Biochemist: The target is a TenA family transcriptional regulator from unclassified Wolbachia.

Target sequence: MESFKFYIQQDALFLSDYIRTVLITASKVENCNNITPLIEVAQGAMAIMRVLYNHYFAVYSIDRGEKSLECFNFTNFLLSTSYNDTYEAITILYSCHFIYKVVIDSMKSKIKKNNRYKDWFDFYCGSLVGSGCIALESIVDEYCQKVGVNERSRMLELFGISAQFELDFWNSAYNVSKFNQVPEEH

Starting minibinder: SFVLLIIEEIMPILRGEIPDDPEYKELEKRVEAAEGASREERLSILHDAFRLFRRYVRRRRRRR

Structural biologist: All structures and binding effects here are computational predictions, with no experimental measurement behind them.

Biochemist: What happens when the binder takes phenylalanine 2 to tyrosine, glutamate 9 to tyrosine and arginine 64 to glutamine?

Structural biologist: The modelled interaction gets stronger, making this the incumbent. In the binder's first helix, Tyr2 keeps most of the phenylalanine's pocket, trading contact with the target's Leu156 and Phe159 for a hydrogen bond to the Met155 backbone. Tyr9 rests against Leu156, which glutamate only grazed. Position 64 stays clear of the target. No single swap can claim the gain.

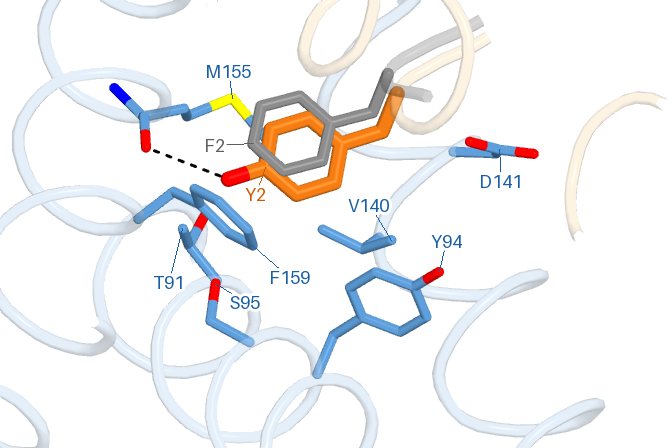
Phenylalanine 2 to tyrosine near target Tyr94, Met155 and Phe159, with the old side chain gray, the new orange and target residues blue. In every panel, a dashed line is a polar contact in that particular model; only those that persist from model to model count as bonds in the text.

Biochemist: How about leucine 46 to asparagine, histidine 47 to aspartate and arginine 61 to lysine?

Structural biologist: That variant is predicted to bind far worse, with no reliable placement. In the incumbent's third helix, Leu46 meets the target's Phe98, His47 hydrogen-bonds to Asp105, and Arg61 pairs with Asp168. Asparagine may be too polar for Phe98, and aspartate could repel Asp105.

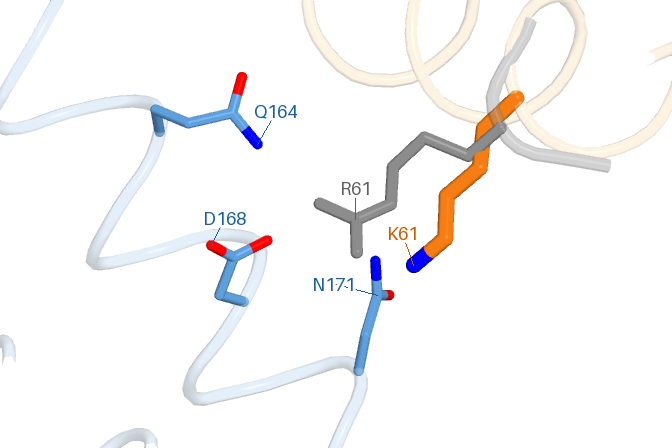
Arginine 61 to lysine, laid onto the earlier design's pose, near target Gln164, Asp168 and Asn171.

Biochemist: And leucine 5 to glutamate with arginine 61 to glutamine?

Structural biologist: It comes out behind in the prediction, and its position is uncertain. The binder's Leu5 lies against the target's Arg152 and Leu156, so glutamate presumably sacrifices greasy contact. Glutamine also lacks the charge for Arg61's salt bridge to the target's Asp168.

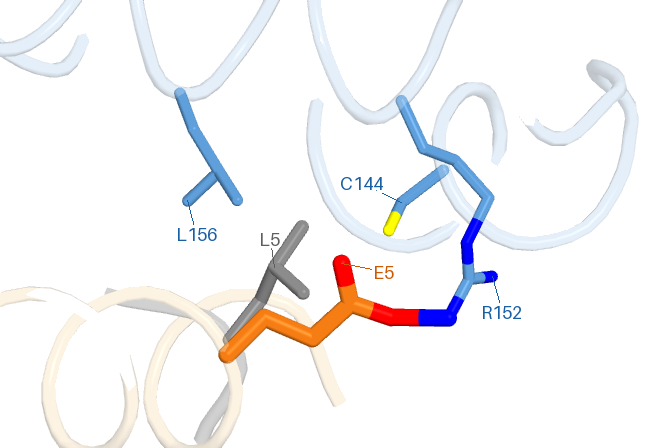
Leucine 5 to glutamate beside target Cys144, Arg152 and Leu156.

Biochemist: What does valine 57 to leucine do alone?

Structural biologist: It is predicted to bind far better and becomes the incumbent. This third-helix position shifts its contact from the target's Leu167 to Ala163. Leucine's longer reach probably fills the space over that small alanine, and it also suits a helix better than valine.

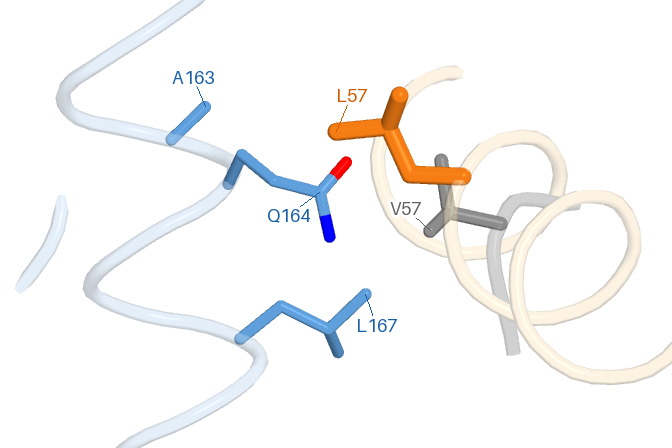
Valine 57 to leucine near target Ala163, Gln164 and Leu167.

Biochemist: What about tyrosine 2 to phenylalanine with arginine 58 to glutamine?

Structural biologist: The modelled interaction gets much weaker. The binder's Phe2 gains the target's Phe159 but loses the hydrogen bond to the Met155 backbone. Gln58 hydrogen-bonds to the target's Asn171, whereas arginine only brushed Leu167. These modest exchanges don't explain so large a drop.

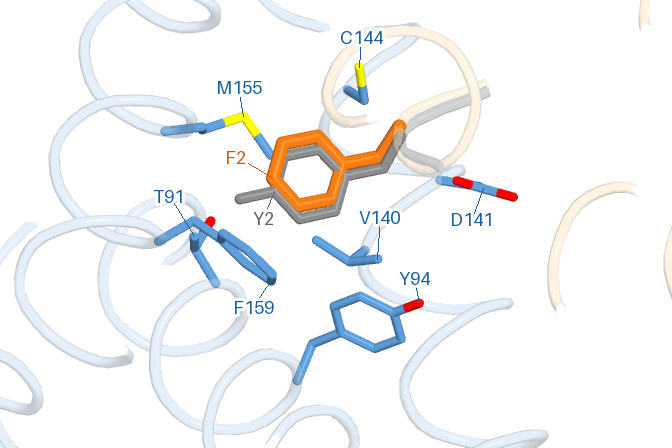
Tyrosine 2 to phenylalanine among target Tyr94, Met155 and Phe159.

Biochemist: Suppose tyrosine 2 to phenylalanine comes with alanine 33 to leucine?

Structural biologist: That is computed to be strongly unfavorable. Phe2 makes the same trade, while position 33, in the binder's second helix, has no lasting target contact either way. The binder's Arg61 also loses its salt bridge to the target's Asp168, so the hydroxyl is only one suspect.

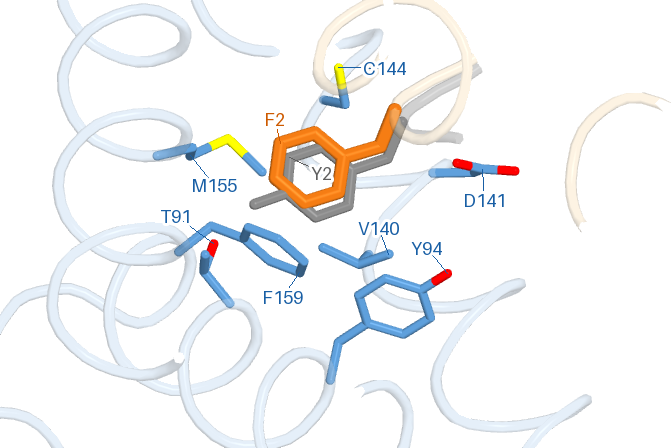
Tyrosine 2 to phenylalanine near target Thr91, Tyr94 and Met155.

Biochemist: How does arginine 54 to leucine fare?

Structural biologist: It falls far behind in the prediction. The binder's Arg54 lies along the target's Val103 and Leu167 and forms a salt bridge with Glu166. Leucine keeps none of this, suggesting that the site rewards a long side chain with a positive tip.

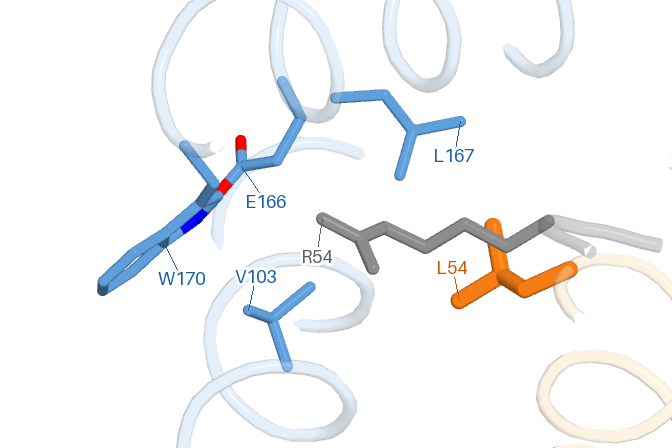
Arginine 54 to leucine near target Val103, Glu166 and Leu167.

Biochemist: And leucine 5 to glutamate with phenylalanine 53 to tyrosine?

Structural biologist: Predicted binding is much worse. The binder's Glu5 forms a salt bridge with the target's Arg152 but gives up leucine's packing there and against Leu156. Position 53 merely moves its light touch from the target's Ala163 to Gln164. The charge pair may be poor compensation for lost nonpolar contact, though neither swap is isolated.

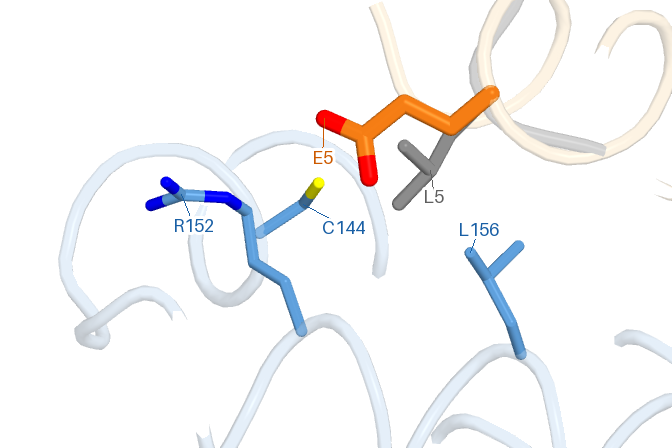
Leucine 5 to glutamate alongside target Cys144, Arg152 and Leu156.

Biochemist: What comes of tyrosine 2 to methionine with arginine 62 to methionine?

Structural biologist: The modelled interaction weakens sharply, with no dependable binding arrangement. The binder's Arg62 has no lasting target contact, which points suspicion at position 2. Flexible methionine may fill the pocket around the target's Tyr94, Val140 and Met155 less well than a ring.

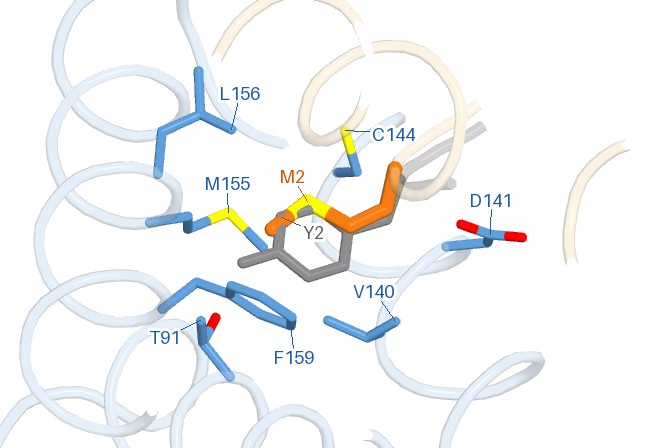
Tyrosine 2 to methionine near target Val140, Cys144 and Met155.

Biochemist: How about isoleucine 6 to glycine, leucine 46 to methionine and phenylalanine 50 to tryptophan?

Structural biologist: Together they are computed to be very unfavorable, and the binder's placement is unresolved. Glycine removes the side chain touching the target's Phe159 and may loosen the first helix. Methionine alters the contact with the target's Phe98, while tryptophan could crowd Phe50's site among Phe98, Ile99, Val102, Phe159 and Ala163.

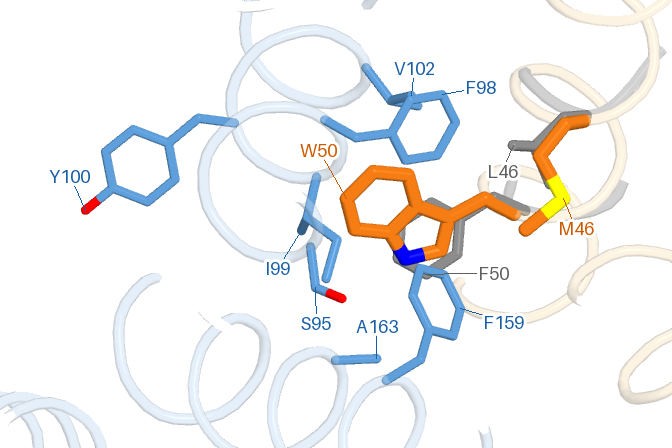
Phenylalanine 50 to tryptophan and leucine 46 to methionine, laid onto the earlier design's pose, near target Phe98, Ile99, Val102 and Phe159.

Biochemist: And leucine 43 to arginine with phenylalanine 50 to valine?

Structural biologist: This variant comes out ahead in the prediction and is the new incumbent. The binder's Arg43 keeps leucine's contact with the target's Glu137 and adds a salt bridge. Val50 gives up the target's Ile99 and Ala163 but retains Phe98, Val102 and Phe159. The binder's Tyr9 and Ile10 now reach Phe159, perhaps because valine leaves room, although Arg54 loses the target's Leu167. The swaps' contributions can't be separated.

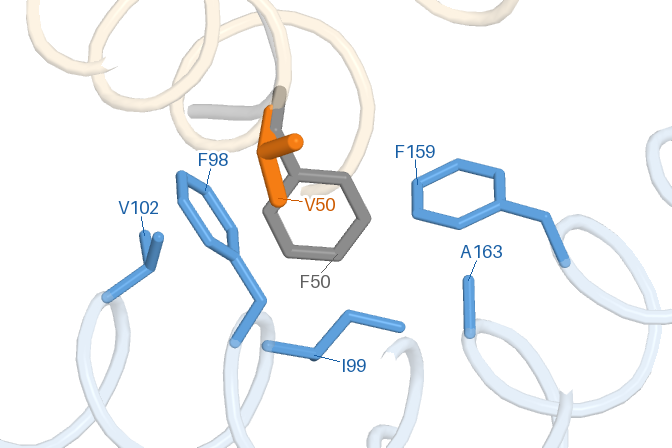
Phenylalanine 50 to valine among target Phe98, Val102 and Phe159.

Biochemist: What about leucine 46 to glycine, arginine 54 to methionine and arginine 60 to glutamine?

Structural biologist: It is predicted to bind worse. Gly46 scarcely reaches the target's Phe98, and Gln60 drops a faint contact with Gln164. The binder's Met54 finds the target's Ile99, Ala163 and Leu167 but loses Val103 and the Glu166 salt bridge. The new packing apparently doesn't cover the combined losses.

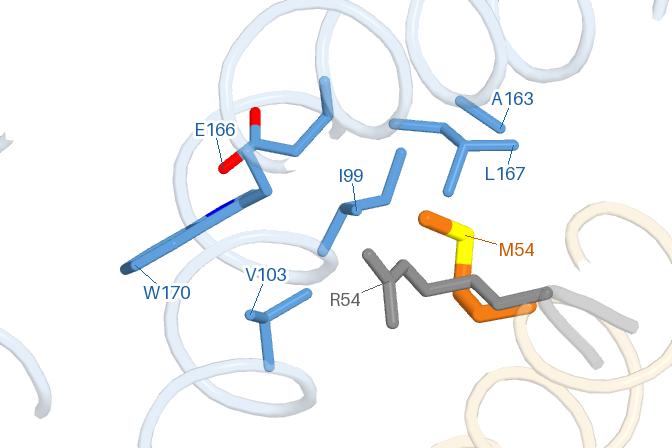
Arginine 54 to methionine near target Ile99, Ala163, Glu166 and Leu167.

Biochemist: Suppose we take isoleucine 10 to histidine, arginine 43 to methionine and arginine 58 to glycine?

Structural biologist: The modelled interaction gets far weaker. The binder's His10 exchanges packing against the target's Phe159 for a hydrogen bond to the Leu156 backbone, and Tyr9 loses Phe159 too. Met43 touches the target's Phe98 and Glu137 but cannot form the salt bridge. Gly58 makes no lasting contact and may destabilize its helix. Any of these could contribute.

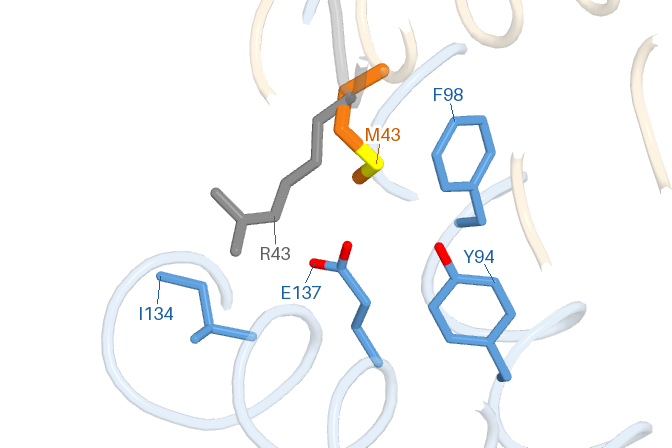
Arginine 43 to methionine near target Phe98 and Glu137.

Biochemist: What does tyrosine 2 to phenylalanine with arginine 58 to glutamine do on the present incumbent?

Structural biologist: Here the pair is computed to be favorable and is carried forward. The binder's Phe2 again loses the hydrogen bond to the target's Met155, but picks up Leu156 rather than Phe159. Gln58 hydrogen-bonds to the target's Asn171 and now also rests on Leu167. The same swaps fell far behind before Arg43 and Val50 arrived, so their predicted effect appears to depend on the surrounding design.

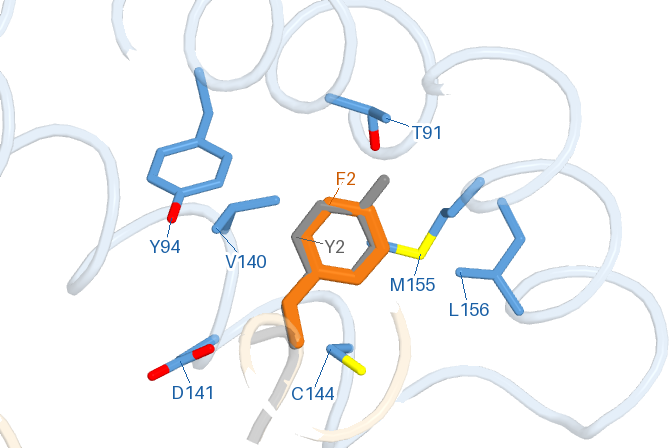
Tyrosine 2 to phenylalanine among target Tyr94, Met155 and Leu156.

Biochemist: And arginine 39 to lysine with leucine 57 to alanine?

Structural biologist: That lands far behind in the prediction. The binder's position 39 only skims the target's Glu137 either way, but Ala57 loses leucine's hold on Ala163 and Gln164. The binder's Tyr9, Ile10 and Val50 also lose the target's Phe159. Shortening position 57 is the likelier cause, given leucine's earlier gain there.

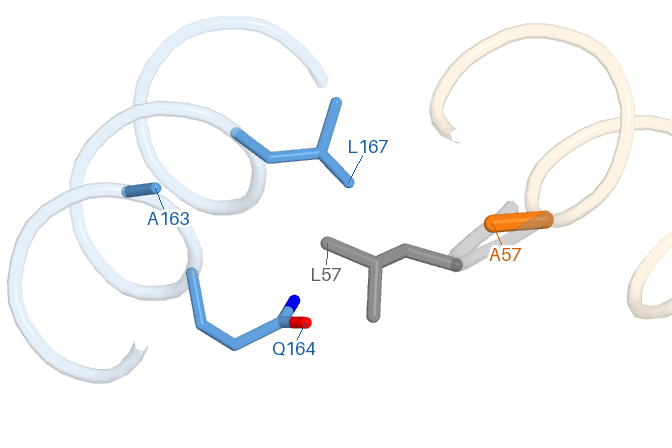
Leucine 57 to alanine near target Ala163, Gln164 and Leu167.

Biochemist: What about arginine 43 to serine, leucine 46 to phenylalanine and phenylalanine 53 to valine?

Structural biologist: The variant is predicted to bind far worse, with no trustworthy placement. Serine cannot replace the salt bridge to the target's Glu137, phenylalanine might crowd Phe98, and valine may fall short of Phe159 and Ala163, which the binder's Phe53 covers.

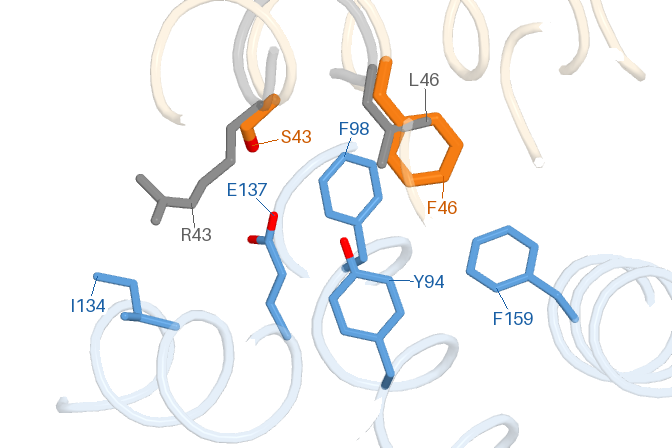
Leucine 46 to phenylalanine and arginine 43 to serine near target Tyr94, Phe98 and Glu137.

Biochemist: Which design is best overall?

Structural biologist: The incumbent, which is predicted to bind far better than the start, with a confidently modelled interface. It carries Tyr9, Arg43, Val50, Leu57, Gln58 and Gln64, with Phe2 restored.

Final sequence: SFVLLIIEYIMPILRGEIPDDPEYKELEKRVEAAEGASREERRSILHDAVRLFRRYLQRRRRRQ

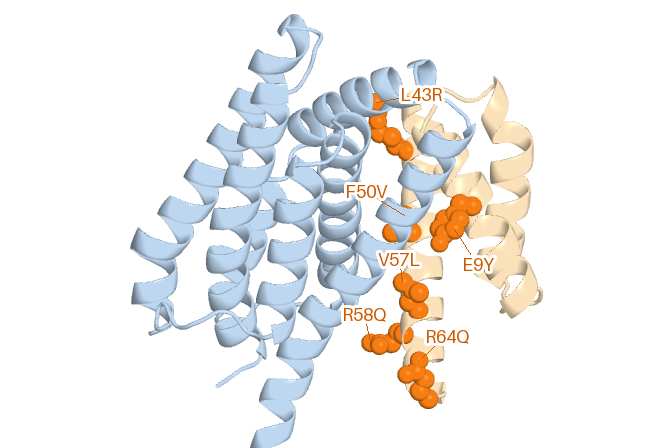
The whole final complex, with the target pale blue, the binder pale orange and side chains differing from the start as orange spheres.

Biochemist: So what does this target want from a binder?

Structural biologist: The predictions favor two helices presenting a nonpolar core with polar partners around it. On the binder's first helix, position 2 wants an aromatic ring for the target's pocket at Tyr94, Val140 and Met155, with phenylalanine or tyrosine depending on context. Binder residues Leu5, Ile6, Tyr9 and Ile10 cover the target's Arg152, Leu156 and Phe159.

On the binder's third helix, the predictions favor Leu46 against the target's Phe98, compact Val50 and aromatic Phe53 beside Phe159, and Leu57 over Ala163. Binder arginines 43, 54 and 61 pair with the target's Glu137, Glu166 and Asp168, while His47 and Gln58 hydrogen-bond to Asp105 and Asn171. Only leucine at 57 and arginine at 54 have support from single swaps; the rest is inferred from combinations and contacts.

The predictions argue against removing those salt bridges, putting glycine in the contact helices, shortening Leu57, or exchanging nonpolar packing for a polar contact, as with glutamate at binder position 5.